Researcher: The target is a lipocalin-like domain-containing protein from an Acidobacteriota bacterium: MLAMSVVPSSVRAACTNHTGAGTWGFSTSGSIPAIGAVAATGIFTQDVSGKITGKQTRSLNGDIADETFTGTGTINPDCTGTATIQVFESGVLVRTTTLNVVYDDGGREARAVFTSLVLADGTSLPTIITFEARRVFPKKSD

The starting nanobody, numbered sequentially along its chain, is: QVQLVESGGGLVQVGGSLRLSCVVSGSVGLIYFMGWYRQAPGKRREMVADISLLGITDYAGSVKGRFTISRDNAKKTSYLQMNNVKPEDTGVYYCRLLSRRVYWGQGTQVTVSS

Here is the predicted structure of the unmutated complex.
Amino acid sequence: MLAMSVVPSSVRAACTNHTGAGTWGFSTSGSIPAIGAVAATGIFTQDVSGKITGKQTRSLNGDIADETFTGTGTINPDCTGTATIQVFESGVLVRTTTLNVVYDDGGREARAVFTSLVLADGTSLPTIITFEARRVFPKKSD
Amino acid sequence: QVQLVESGGGLVQVGGSLRLSCVVSGSVGLIYFMGWYRQAPGKRREMVADISLLGITDYAGSVKGRFTISRDNAKKTSYLQMNNVKPEDTGVYYCRLLSRRVYWGQGTQVTVSS
Repeated sequence: MLAMSVVPSSVRAACTNHTGAGTWGFSTSGSIPAIGAVAATGIFTQDVSGKITGKQTRSLNGDIADETFTGTGTINPDCTGTATIQVFESGVLVRTTTLNVVYDDGGREARAVFTSLVLADGTSLPTIITFEARRVFPKKSD
Repeated sequence: QVQLVESGGGLVQVGGSLRLSCVVSGSVGLIYFMGWYRQAPGKRREMVADISLLGITDYAGSVKGRFTISRDNAKKTSYLQMNNVKPEDTGVYYCRLLSRRVYWGQGTQVTVSS
């Protein structure tokens, strides 16, 4: 009788906090129904602790602004995750967003949907915004 | 150098009508929301009405059906039409706008008398 045994749960995990570490280019698109259409493109870094920093150019109903952001991300073994991002214009906090993220293609790509957007005064806005990201420099070990 | 100038406040009889205006001057960028808040003596400032850039409105329950907010984006102006006013509508009414940051007007008094 041939028996194959594998340690199932830890061997089956595909993602760790290292999966998100690196430099990412991204775009966002969608809408904020109360305000208008949204598009953005930018670049960010995420470290192994999940710290995020970056910058973007965004169009909000045709209004163009350059923004910076900081945040934190968490990655689950099933390659899902969440992120919380604070966005700044000229050093002033203008909004905080949260995202649900999925990492795929061996951790080379990520996609997400915004799950909340809160303006600096605490106003929460519904959103229909997606996020797509790809590594600027593919990881050698992955 | 942003200014919010409220007008239209004053004395109004119970059941009457009053129209408030708020004109924005200066460079504020895109105005996401324009709104009206009020404060009666001894009470907290409360939201009355709010209107988004695309015209989505929100009202305090106490004013629904009686007050109407509107905005003219070309003139950077909001309006609060107050109909069928009640004594509890008495207070200082503040224009508020939300762009990159929050801006407040100086307030205009509304007094409802019988």

Modeller: All the structures are computer models, and the binding outcomes are predicted from them rather than measured.

Researcher: The starting nanobody is our reference. In its CDR3, Leu98 packs against the target's Leu119 and Asp121. What does Leu98Gly do?

Modeller: Computed binding goes down sharply, and the mutant has no reliable pose. Glycine removes the side chain and makes the backbone more flexible, so it probably gives up both packing and loop shape.

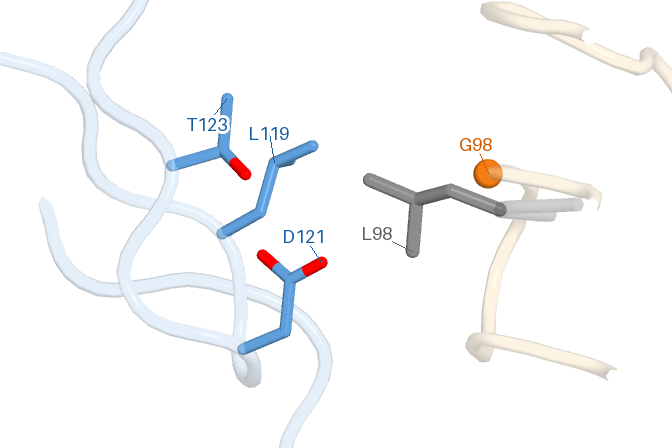
Leu98Gly beside target Leu119, Asp121 and Thr123, with the old side chain gray, the new one orange and target residues blue. Only one of the repeated predictions is pictured each time, with dashes for its possible hydrogen bonds; a bond that most other predictions lack is treated as absent in the text.

Researcher: Ser52Thr and Leu54Tyr come together in CDR2. Both original residues touch the target's Ala34 and hydrogen-bond to its backbone, Leu54 through its own backbone. Leu54 also contacts target Ile35.

Modeller: This mutant ranks far lower, and its placement is uncertain. Both edits add bulk where the two chains approach closely, so crowding is plausible, though neither can be singled out.

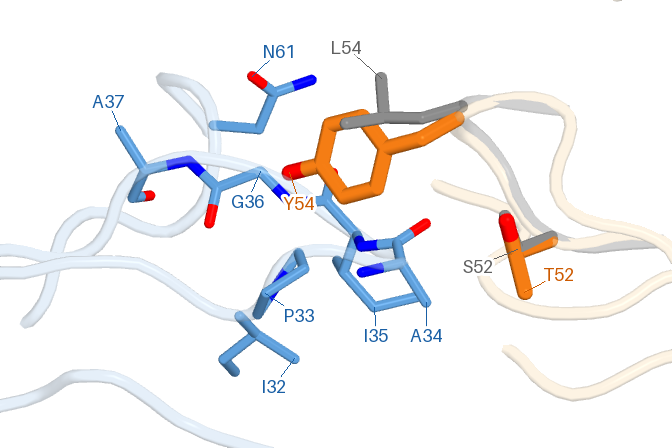
Ser52Thr and Leu54Tyr, overlaid on the reference pose, near target Pro33, Ala34 and Ile35.

Researcher: What about Tyr32Gly with Ile56Val? In CDR1, Tyr32 lies against the target's Ile35 and Leu60 and hydrogen-bonds to its Arg58. In CDR2, Ile56 touches target Ala34.

Modeller: The modelled interaction gets much weaker, leaving no dependable pose. Both edits take away nonpolar surface, and glycine may loosen CDR1, but their effects can't be separated.

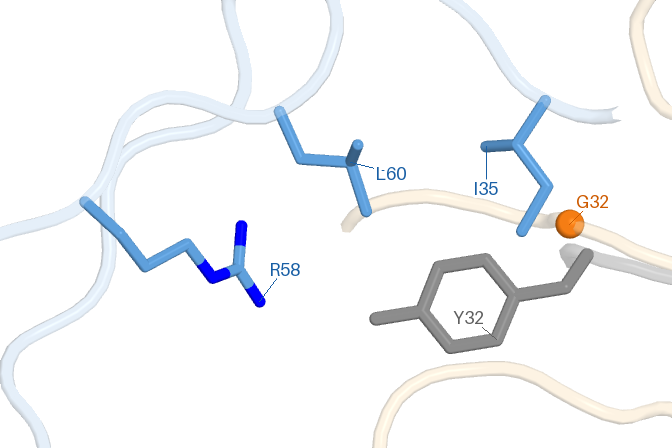
Tyr32Gly near target Ile35, Arg58 and Leu60.

Researcher: In CDR3, Arg100 forms a salt bridge with the target's Glu89, and Val102 rests on its Asp121. How do Arg100Tyr and Val102Phe fare together?

Modeller: Predicted binding is reduced, and the model can't place the mutant with confidence. Tyrosine cannot supply the charge for that salt bridge, and phenylalanine may be too bulky beside the aspartate. Either could be responsible.

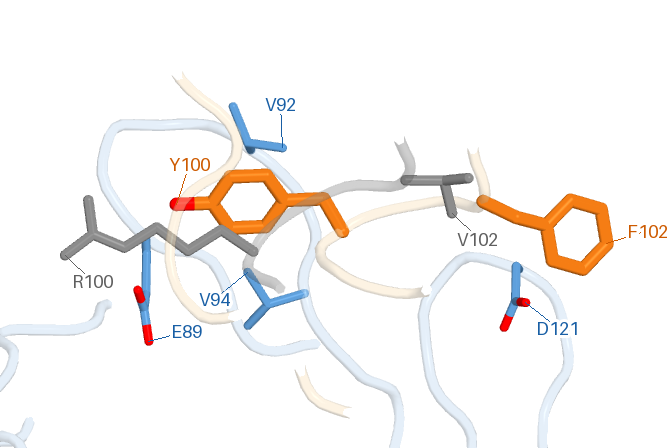
Arg100Tyr and Val102Phe with target Glu89, Val92, Val94 and Asp121.

Researcher: Leu30, in CDR1, packs against the target's Asp63. What happens with Leu30Thr?

Modeller: It ranks lower. Thr30 still touches that aspartate, while the nanobody's Phe33 gains contact with target Ala34 and its Ile56 loses it. The shorter, more polar side chain may fit less well and shift the nanobody a little.

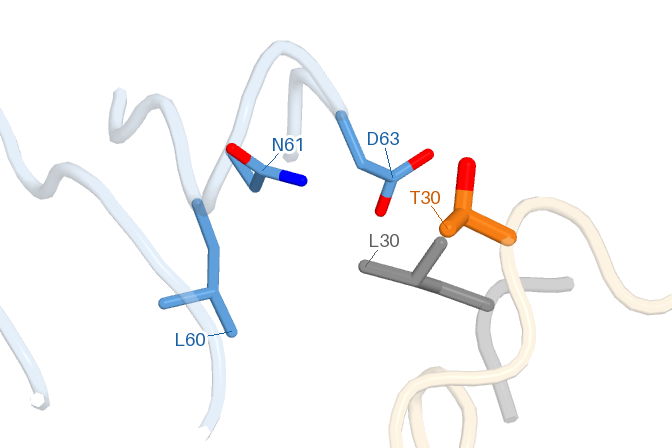
Leu30Thr near target Leu60, Asn61 and Asp63.

Researcher: Also in CDR1, Phe33 sits against the target's Ile35 and Leu125. What does Phe33Tyr give?

Modeller: Predicted binding is essentially unchanged, so the reference keeps phenylalanine. Tyr33 holds on to target Leu125 but no longer packs on Ile35. The shared ring probably does most of the work, with the hydroxyl offering no net benefit.

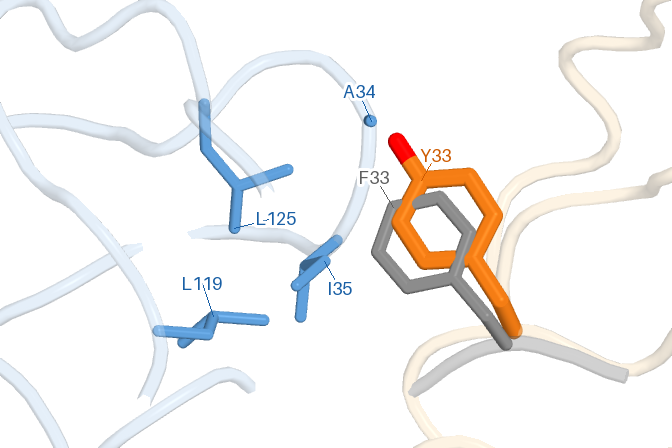
Phe33Tyr among target Ala34, Ile35, Leu119 and Leu125.

Researcher: And Phe33Ser, replacing that same ring against the target's Ile35 and Leu125?

Modeller: Computed binding goes down a long way, and no trustworthy pose emerges. Small, polar serine would leave those hydrophobic side chains poorly covered. Together with the tyrosine result, this suggests the position needs a large packing surface.

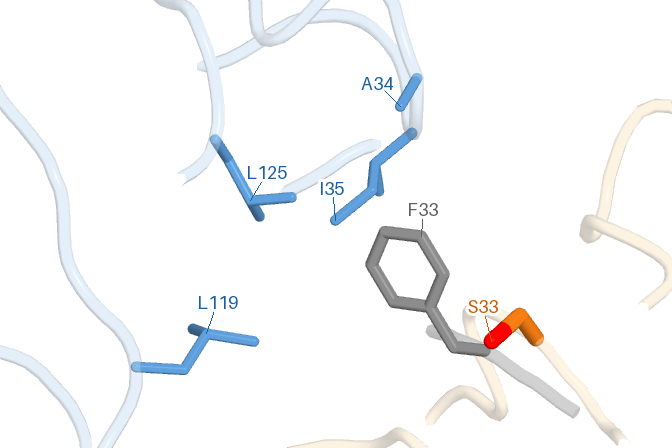
Phe33Ser among target Ala34, Ile35, Leu119 and Leu125.

Researcher: Leu30Arg puts a positive charge where leucine meets the target's Asp63. How does it rank?

Modeller: Far lower, without a settled pose. A nearby acid doesn't guarantee a salt bridge, because the geometry must suit it too. The target's hydrophobic Leu60 is also close, and the site may prefer leucine's compact, nonpolar shape.

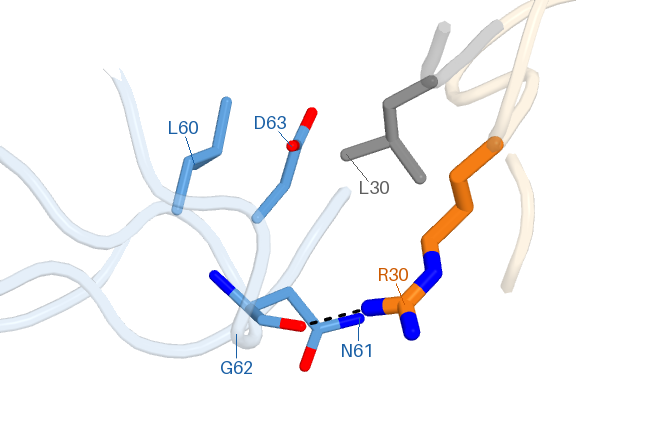
Leu30Arg near target Leu60, Asn61, Gly62 and Asp63.

Researcher: Phe33Ile is paired with Arg96Ser. Phe33 covers the target's Ile35 and Leu125, and Arg96, in CDR3, makes a salt bridge with its Asp121.

Modeller: Predicted binding is greatly reduced, and the binding mode is unclear. An aromatic ring and a charge pair disappear at once, so this doesn't tell us whether isoleucine alone would serve at position 33.

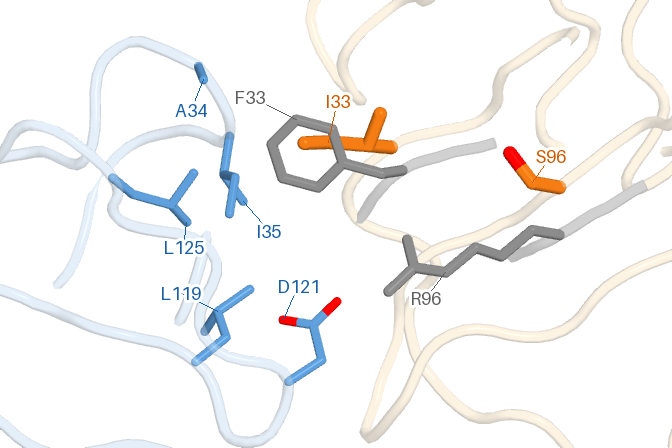
Phe33Ile and Arg96Ser with target Ala34, Ile35, Leu119, Asp121 and Leu125.

Researcher: What about Ser52Asn alone? The serine touches the target's Ala34 and hydrogen-bonds to its backbone.

Modeller: The modelled interaction gets far weaker, with no convincing pose. Asparagine can form hydrogen bonds too, but it is larger and holds its polar atoms farther out. Serine's short reach probably matters, which would also fit the earlier mutant containing threonine.

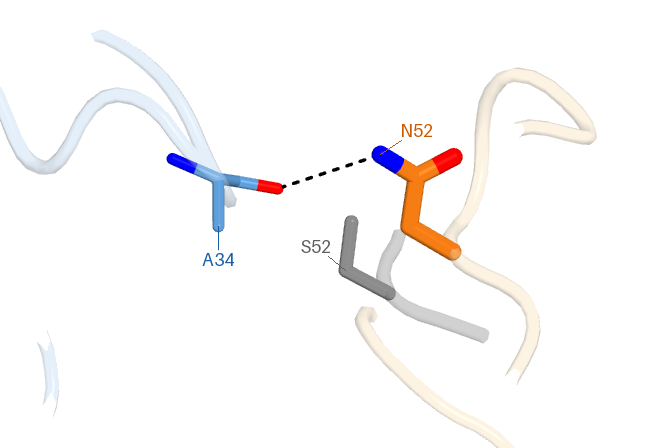
Ser52Asn beside target Ala34.

Researcher: Now Tyr32Glu with Leu54Ala. Tyr32 contacts the target's Ile35, Leu60 and Arg58. Leu54 packs on its Ala34 and Ile35, with a backbone hydrogen bond to that alanine.

Modeller: This mutant ranks higher and becomes the reference. Glu32 keeps only the contact with target Ile35, and shows no salt bridge to Arg58. Ala54 retains the packing and backbone bond with target Ala34, and the nanobody's Phe33 now reaches target Leu119. Trimming bulk may let the loops settle better, though neither edit can take the credit alone.

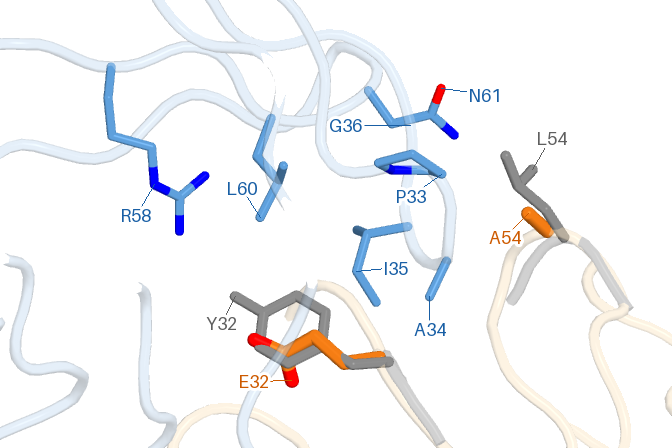
Tyr32Glu and Leu54Ala near target Pro33, Ala34, Ile35, Arg58 and Leu60.

Researcher: On that reference, what does Ile56Phe do? The isoleucine touches the target's Ala34.

Modeller: Computed binding goes up, and the edit is carried forward. Phe56 packs on both Pro33 and Ala34 of the target, while the nanobody's Phe33 picks up target Thr123. Aromatic rings often stack well on proline, so broader coverage of this loop is a likely reason.

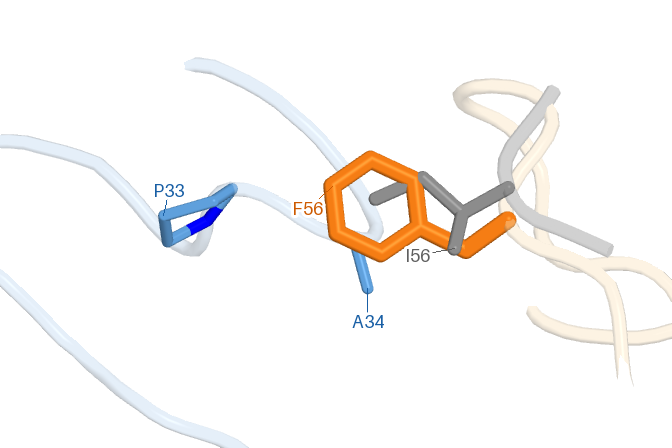
Ile56Phe beside target Pro33 and Ala34.

Researcher: Arg96 pairs with the target's Asp121. What comes of Arg96Tyr by itself?

Modeller: Predicted binding is severely reduced, and the pose becomes unreliable. Neutral tyrosine cannot replace the salt bridge. Both a large and a small uncharged residue have now appeared here in poorly ranked mutants, which points to the charge, although only tyrosine was tested alone.

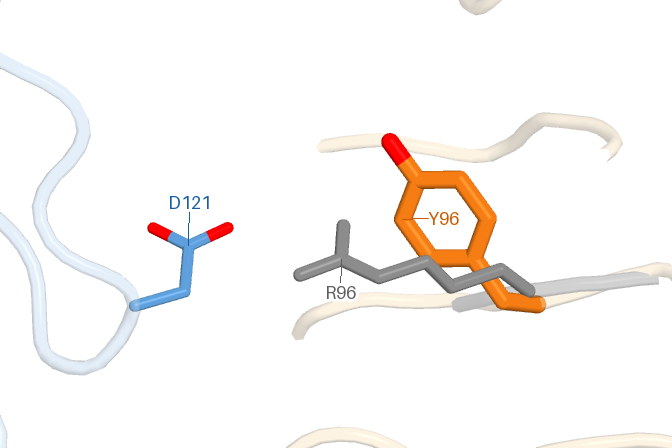
Arg96Tyr, overlaid on the reference pose, beside target Asp121.

Researcher: Leu98Ile swaps in an isomer where leucine packs on the target's Leu119 and Asp121. What is the result?

Modeller: The modelled interaction gets weaker. Ile98 keeps target Leu119 but loses Asp121, which the nanobody's Val102 touches instead, and Phe33 on the nanobody slips off target Thr123. Isoleucine branches closer to the backbone, so it probably fills this space less well despite being the same size.

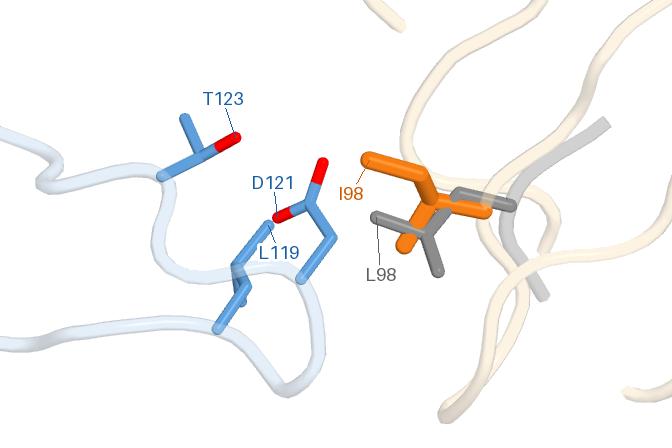
Leu98Ile near target Leu119, Asp121 and Thr123.

Researcher: In the current reference, Leu30 contacts both Leu60 and Asp63 of the target. How does Leu30Trp fare?

Modeller: It ranks much lower. Trp30 touches target Asp63 but not Leu60, and the nanobody's Leu53 loses its contact with target Asn61. The big ring may disturb the fit of its neighbours. With threonine and arginine also falling short, both size and nonpolar character seem to count.

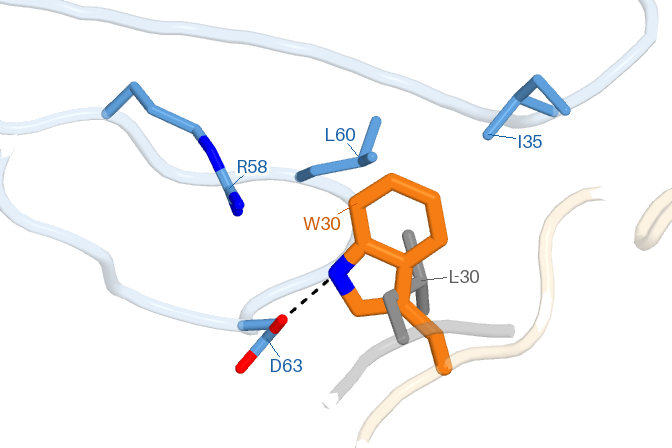
Leu30Trp near target Ile35, Arg58, Leu60 and Asp63.

Researcher: Glu32 lies against the target's Ile35. What happens with Glu32Leu?

Modeller: Predicted binding is improved, making this the new reference. Leu32 packs on the target's Ile35 and Leu119. The nanobody's Phe33 gives up target Thr123, and its Arg100 no longer sits close to the like-charged target Arg58. Leucine probably suits these hydrophobic neighbours better than a carboxylate, and the eased repulsion may help.

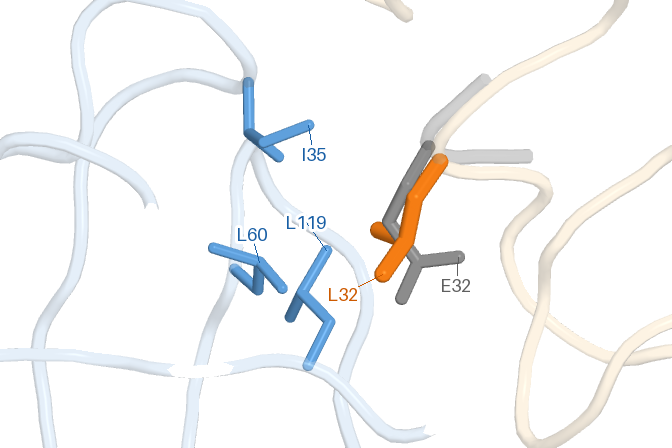
Glu32Leu among target Ile35, Leu60 and Leu119.

Researcher: What about Leu98Val with Arg101Lys, both in CDR3? Leu98 packs on the target's Leu119 and Asp121, while Arg101 only grazes its Val92.

Modeller: Computed binding goes down. Val98 only brushes leucine's two partners, and Lys101 makes no lasting contact with the target. Valine's shorter reach would fit the glycine and isoleucine results, but the lysine may contribute too.

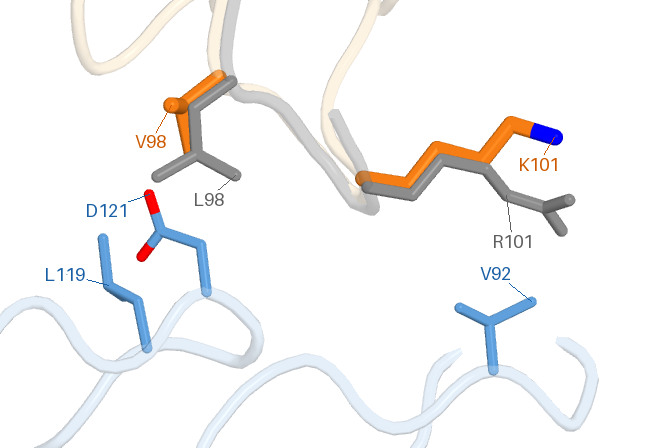
Leu98Val and Arg101Lys with target Val92, Leu119 and Asp121.

Researcher: Which design is best overall?

Modeller: The one carrying Tyr32Leu, reached by way of glutamate, along with Leu54Ala and Ile56Phe. It ranks far higher than the starting nanobody, and its interface is predicted with confidence. Its sequence is: QVQLVESGGGLVQVGGSLRLSCVVSGSVGLILFMGWYRQAPGKRREMVADISLAGFTDYAGSVKGRFTISRDNAKKTSYLQMNNVKPEDTGVYYCRLLSRRVYWGQGTQVTVSS

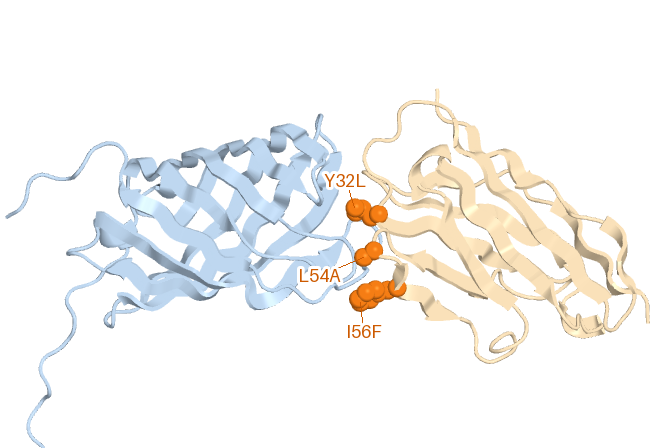
The final complex, with the target pale blue, the nanobody pale orange and the side chains that differ from the start as orange spheres.

Researcher: So what does this target want from a binder?

Modeller: The predictions favor closely fitted hydrophobic packing, supported by salt bridges. In CDR1, that means leucine at 30 against the target's Leu60 and Asp63, leucine at 32 against its Ile35 and Leu119, and an aromatic ring at 33 over its Ile35, Leu119 and Leu125.

In CDR2, they favor small residues where the nanobody hydrogen-bonds to the backbone of target Ala34: serine at 52 and probably alanine at 54, although that edit was never isolated. Leu53 packs on the target's Ile35 and Asn61, and phenylalanine at 56 covers its Pro33 and Ala34.

In CDR3, they favor arginine at 96 for the target's Asp121 and leucine at 98 against its Leu119 and Asp121. Arg100 pairs with target Glu89 and packs on Val94, though its importance rests on a double mutant.

The changes to avoid, on these predictions, are enlarging Ser52, putting a small polar residue at 33, removing the charge at 96, and shortening or reshaping Leu98. At position 30, avoid extra bulk or polarity, even a charge that looks complementary to the target.